The target was gonadal protein gdl from Eumetazoa, possibly a single domain of it.

Target sequence: MDIANPTPQDLQAKLYFLMEQLQHMAGELPPKYQMRLPYELLSGLANSLLNDTIFEIVKGLMEIQHVTEKHLFQQRLQLLNQQKIECQEALSATVVDDKLNSIKAALFKKHKEELKEMDMKLVLQLDQKVADQQSILEKAGVPGFYVTNNPVEIQVQMRLCDFIIRLSKMDIPA

Starting binder, a 66-residue minibinder: NEYKIAKDMVKMLYGDIDEEKLKENLEEGYEQYGPDFFYIFRAVIRIMAKSTSKEEVEEKLKELFE

Structure prediction before any mutation:
Amino acid sequence: MDIANPTPQDLQAKLYFLMEQLQHMAGELPPKYQMRLPYELLSGLANSLLNDTIFEIVKGLMEIQHVTEKHLFQQRLQLLNQQKIECQEALSATVVDDKLNSIKAALFKKHKEELKEMDMKLVLQLDQKVADQQSILEKAGVPGFYVTNNPVEIQVQMRLCDFIIRLSKMDIPA
Amino acid sequence: NEYKIAKDMVKMLYGDIDEEKLKENLEEGYEQYGPDFFYIFRAVIRIMAKSTSKEEVEEKLKELFE
């Protein structure tokens, strides 16, 4: 049964539980991450999580990540399959061993360039998805999220997402 | 154990496993690692884009995750 209008006592209990769990999870991390997760950040996060909407946002973002990765794996696999067919057709037309080695070398170079171009496109799509996720969480008012390319900052944000997912699986008071 | 996950991703991205195993590995990865799976995937693809061979990719992943 939903509680449409939680009491001040219900919200206080929820906040204390969330804060206790966030501090515990942050304490499990290496010191380099702990120094980036001060009490003020965790307190702000706990307050934002009193609103169940943020849990739904993060769940949706994880589904988008899942779909995105499937799509990108499939795109790259399709290219590899096309490359296999190209090799089979080119080699089936050649019976002289010396020319076979020359054809293999040319295809190897061509296929490496194609894979490099594909992987550069995949990086751009992945970077855009990271930026989109950051922007969605920032606009939702979740502390600790903003658009950044800094690897350490991204790792901290990933830890915060993990915390939120782990909390969503717990029995939260109220 | 990020290095083991990254090595499995390289196998998938180079097509060294069949499609059924690919689907199983993707679902297991999302269930077990959540946001970390996406981060590791992004790191693997970045290294692959900058590398000239599978051996170079595996060397760089070893440096990054060990």

All structures and binding effects described here were computed rather than measured.

The first candidate carried L13→Q/L26→M. Binder L13, in helix 1, lay against target F73 and made a backbone hydrogen bond to R76, while L26, in helix 2, touched target K70 and F73. With these edits in place, the binder was predicted to underperform the starting design, which remained the current lead. No reliable pose emerged. A polar glutamine may have covered the F73 ring poorly, though either edit could have been responsible.

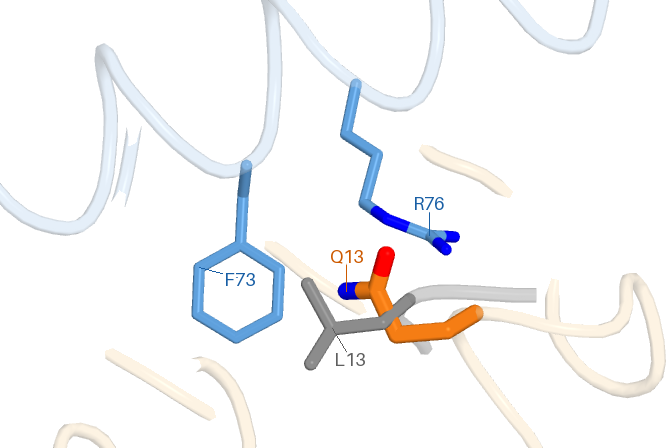
L13→Q is overlaid on the earlier pose beside target F73 and R76, with the old side chain gray, the new one orange and target residues blue. Throughout, dashed lines are the polar contacts of just the one model drawn; the discussion ignores those that don't recur across predictions.

Next came L13→I/R46→A/A49→E. In helix 3, binder R46 touched target V123 and formed a salt bridge with D127, and A49 rested on target D119. This binder was expected to grip the target far worse, and its placement was uncertain. Alanine cannot form the salt bridge, and glutamate would bring negative charge near D119, so both were plausible liabilities alongside the altered shape at position 13.

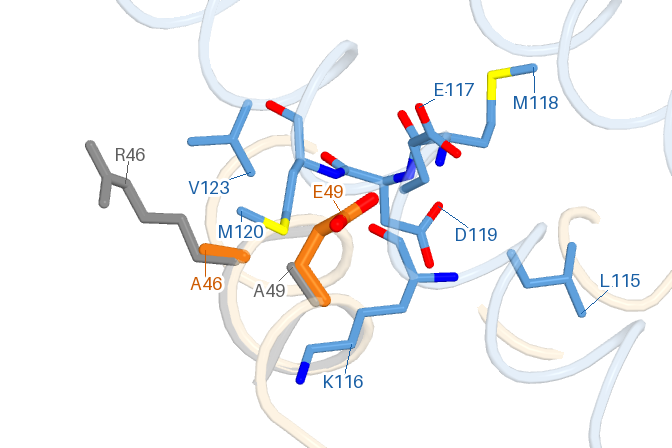
R46→A and A49→E are overlaid on the earlier pose near target K116, D119, M120 and V123.

In L13→Y/E27→R/F38→L, the F73 contact was edited again. Binder E27, in helix 2, hydrogen-bonded to target H66 and paired with K70; F38, in helix 3, lay against target Q65, E69, L126 and V130. The prediction was for much weaker binding. Without a dependable pose the cause stayed open, although arginine would replace an attraction to K70 with repulsion.

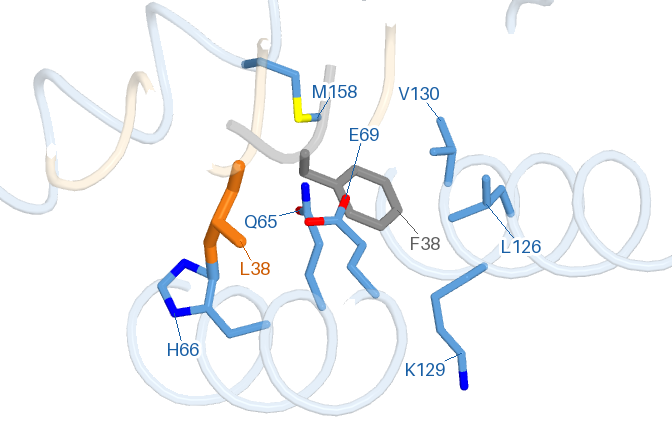
F38→L is shown with target Q65, E69, L126 and V130.

The candidate Y14→L/P35→W changed a helix 1 tyrosine that grazed target R76 and L80, and a helix 3 proline that met target M62, C161 and D162. The edits rendered the binder neither more nor less potent in the prediction, and were not kept. L14 stayed peripheral, while W35 spread over target L61, M62, Q65, Q133, M158 and C161. Broader coverage brought no evident benefit.

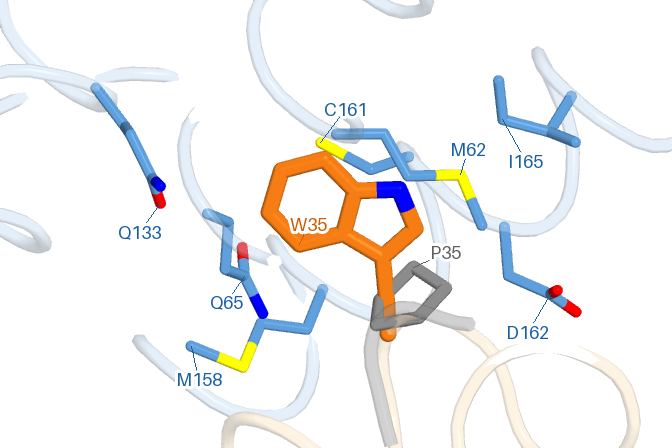
P35→W is shown with target M62, Q65, Q133, M158 and C161.

L13→K/Y39→F altered the leucine on target F73 and a helix 3 tyrosine resting on target Q155. Against the current lead, it was predicted to be a far poorer binder. No pose could be trusted. Lysine would put a positive charge near target R76, a plausible penalty, but the loss of the tyrosine hydroxyl was not tested separately.

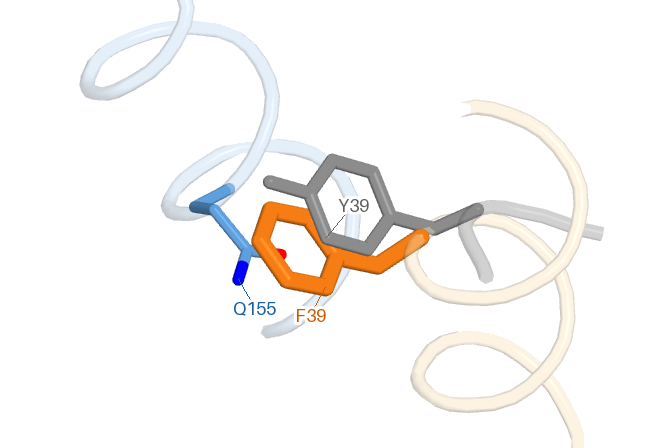
Y39→F is overlaid on the earlier pose beside target Q155.

L26→F/F38→S changed the leucine on target K70 and F73 and the phenylalanine between target Q65, E69, L126 and V130. With these edits, the binder was predicted to outperform the current lead by a wide margin, and it replaced it. F26 retained the leucine's partners and reached E69. S38 hydrogen-bonded to Q65 and E69, and binder R42 gained a salt bridge to E69. A small hydroxyl probably suited these polar neighbors, while the new ring extended the packing around F73; their shares of the gain could not be separated.

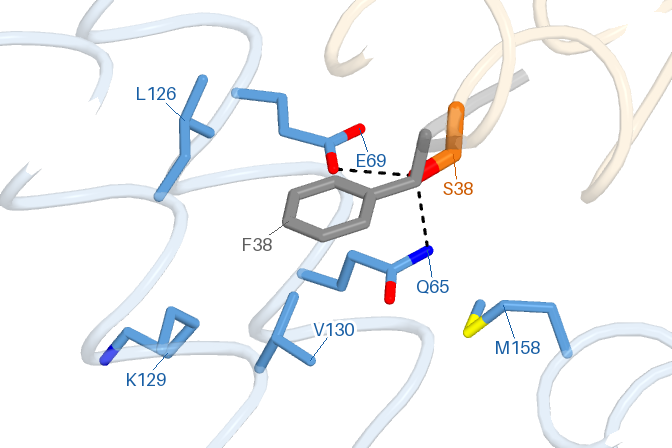
F38→S is shown with target Q65, E69, L126 and V130.

On this new lead, E2→D/E27→Q/D36→Q was tried. Binder E2, in helix 1, had no stable partner, E27 paired with target K70, and D36, in helix 3, paired with target R159. The modelled grip was worse. D2 picked up R159, but Q36 only hydrogen-bonded to it and Q27 lost steady contact. The pose shifted, pulling binder M12 and L13 off target F73, which suggested that the original acids helped position the binder.

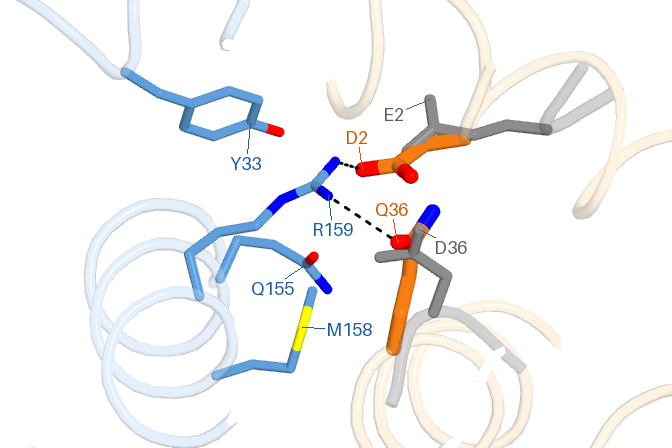
D36→Q and E2→D are shown with target Y33, Q155, M158 and R159.

L13→F/A49→L enlarged residues touching target F73 and R76, and D119 and M120, respectively. The model suggested weaker binding. F13 still touched both partners but lost the backbone hydrogen bond to R76. L49 reached target K116 and V123, while binder T52 lost its backbone bond to target K112. The added bulk may have disturbed these close approaches.

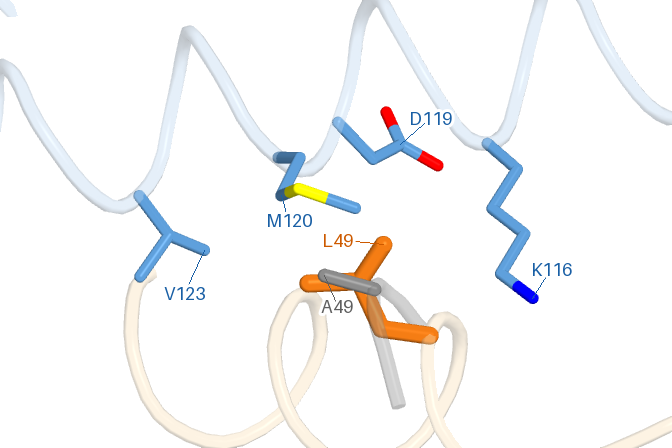
A49→L is shown with target K116, D119, M120 and V123.

The next candidate was K23→L/Y30→Q/I45→V. In helix 2, binder K23 brushed target Q74, and Y30 lay against target H66 and E69, hydrogen-bonding to the latter; I45, in helix 3, touched target L122 and L126. The edits rendered the binder more potent in the prediction, and it became the current lead. L23 settled against target K70 and Q74, Q30 hydrogen-bonded to E69 and the H66 backbone, and V45 met D119 and L126. Binder R42 switched its salt bridge from E69 to D127. Removing a positive charge near K70 and adding a backbone bond may both have helped.

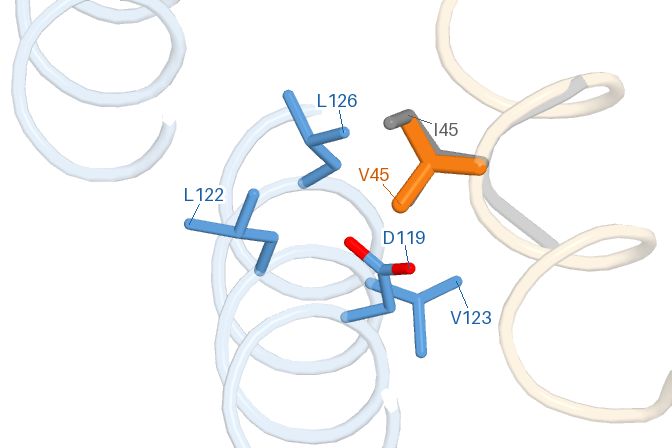
I45→V is shown with target D119, L122, V123 and L126.

E19→Q/T52→D changed a helix 2 glutamate hydrogen-bonded to target N81 and the loop threonine whose backbone bonded to target K112. It was predicted to leave binding essentially unchanged, and was set aside. Q19 rested on target L77 and N81, and D52 formed a salt bridge with target K116. That gain may have been offset by the lost hydrogen bonds.

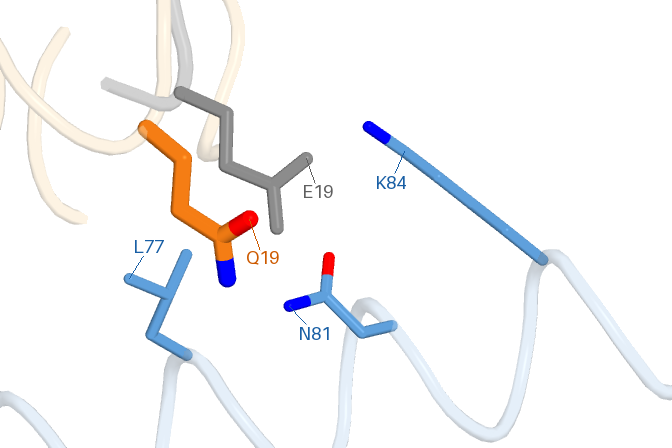
E19→Q is shown with target L77, N81 and K84.

L13→Y/Q30→E edited the leucine on target F73 and R76 and the glutamine bonded to target H66 and E69. With this pair, the binder was predicted to fall far short of the current lead. Y13 preserved the leucine's contacts, whereas E30 lost its hydrogen bonds and placed negative charge beside E69. Repulsion was the likelier explanation, although the tyrosine could not be cleared.

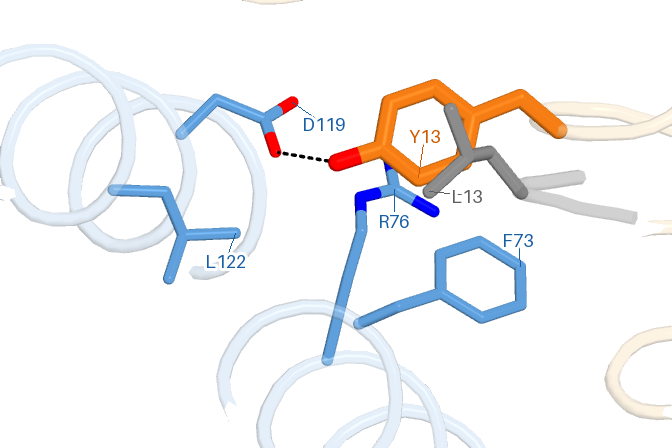
L13→Y is shown with target F73, R76, D119 and L122.

In M48→S/T52→D, the old helix 3 methionine only skimmed target R76 and D119, while the threonine held target K112 through its backbone. This binder was expected to grip the target better and became the current lead. S48 hydrogen-bonded to both R76 and D119; D52 touched K112 and paired with K116; and binder F41 regained contact with target F73. Since T52→D had brought no net gain alongside E19→Q, the serine's fit between charged residues plausibly mattered, though it was never tested alone.

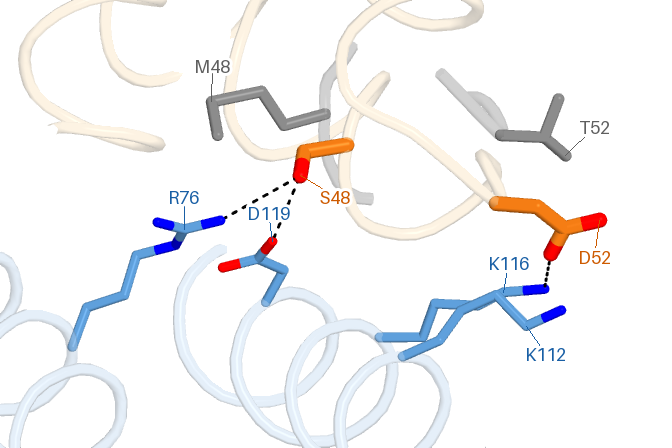
M48→S and T52→D are shown with target R76, K112, K116 and D119.

M12→Q/K50→Q replaced a helix 1 methionine on target F73 and a helix 3 lysine at the fringe of target K116. The prediction pointed to weaker binding. Both glutamines kept the same neighbors, so the contacts did not explain the decline. An amide may simply have been a poorer partner than methionine for the aromatic ring.

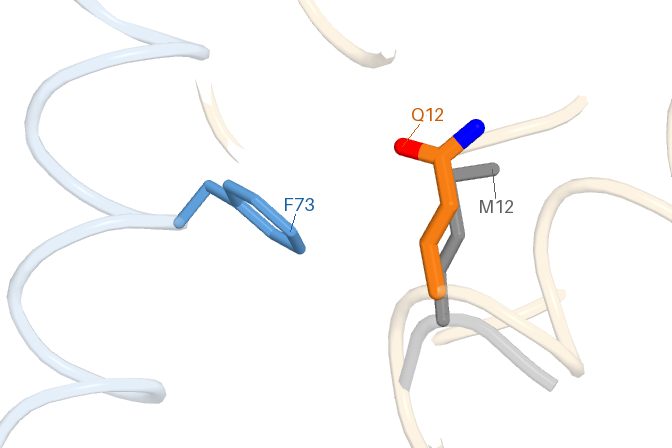
M12→Q is shown beside target F73.

L13→M/D36→S changed the leucine on target F73 and R76 and the aspartate paired with target R159. The edits left predicted potency about the same and were not retained. M13 kept R76 but left F73, and S36 scarcely reached R159. Binder E2 took over the salt bridge, perhaps compensating.

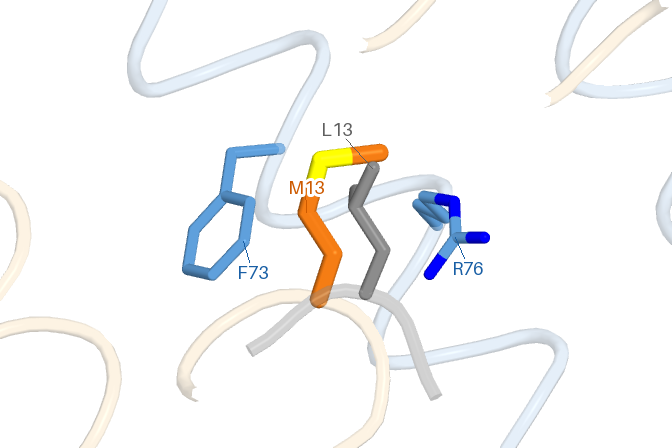
L13→M is shown with target F73 and R76.

V45→I/K54→P involved the valine, which in the current lead lay against target D119, L122 and V123, and a helix 4 lysine with no stable target contact. Predicted binding was essentially unchanged, and the lead stood. I45 touched D119 and V123, while P54 stayed off the interface. Either branched hydrophobic residue seemed acceptable at position 45.

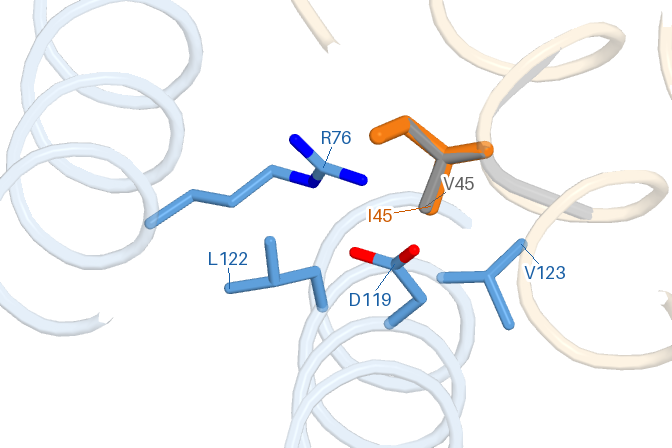
V45→I is shown with target R76, D119, L122 and V123.

L23→R/S38→Q/R42→D changed a leucine now loosely touching target K70, F73, Q74 and L77, the serine bonded to target Q65 and E69, and the helix 3 arginine that crossed target L126 and V130 and paired with D127. With these edits, the binder was predicted to underperform the current lead severely. R23 remained marginal, Q38 touched target Q65 and M158 without the serine's hydrogen bonds, and D42 hardly reached the target. Losing these polar links and bringing an acid near D127 probably both contributed.

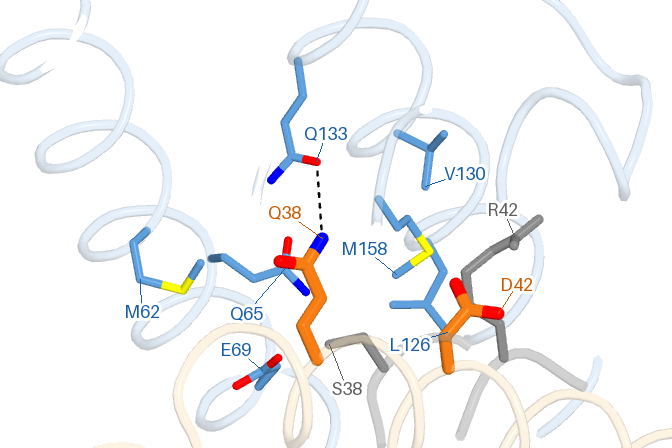
R42→D and S38→Q are shown with target Q65, E69, L126, V130 and M158.

The best design overall was the lead established by M48→S/T52→D. It carried K23→L/L26→F/Y30→Q/F38→S/I45→V/M48→S/T52→D, had a confidently modelled interface, and was predicted to bind far better than the starting design.

Final binder: NEYKIAKDMVKMLYGDIDEEKLLENFEEGQEQYGPDFSYIFRAVVRISAKSDSKEEVEEKLKELFE

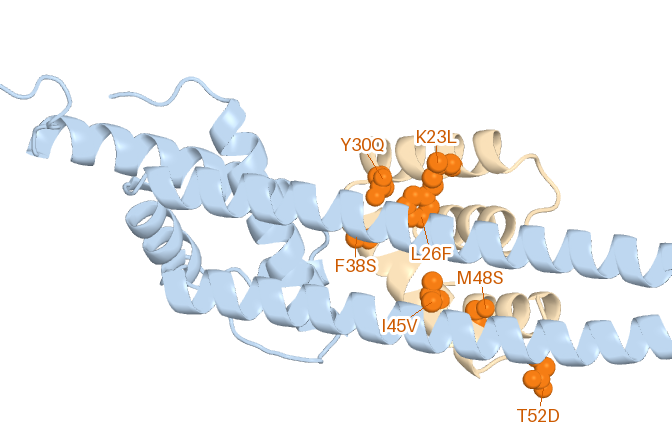
The final complex is shown with the target pale blue, the binder pale orange and the side chains that differ from the start as orange spheres.

The predictions favored a hydrophobic cluster around target F73, supplied by binder M12, L13, L22, F26 and F41; no candidate that replaced L13 improved on its lead. Along helix 3, they favored valine or isoleucine at 45 near target V123, and a small alanine at 49. Polar sites suited uncharged hydrogen-bonding residues: Q30 for target H66 and E69, S38 for Q65 and E69, and S48 for R76 and D119. Complementary charges completed the interface, with binder E27 facing K70, R42 and R46 facing D127, D52 facing K116, and an acid within reach of R159.

Because edits came in groups, these preferences remained inferences. Taken together, the predictions argued against polar replacements on F73, acids beside target E69, D119 or D127, positive charge facing K70 or R76, and bulk added merely to touch more of the target.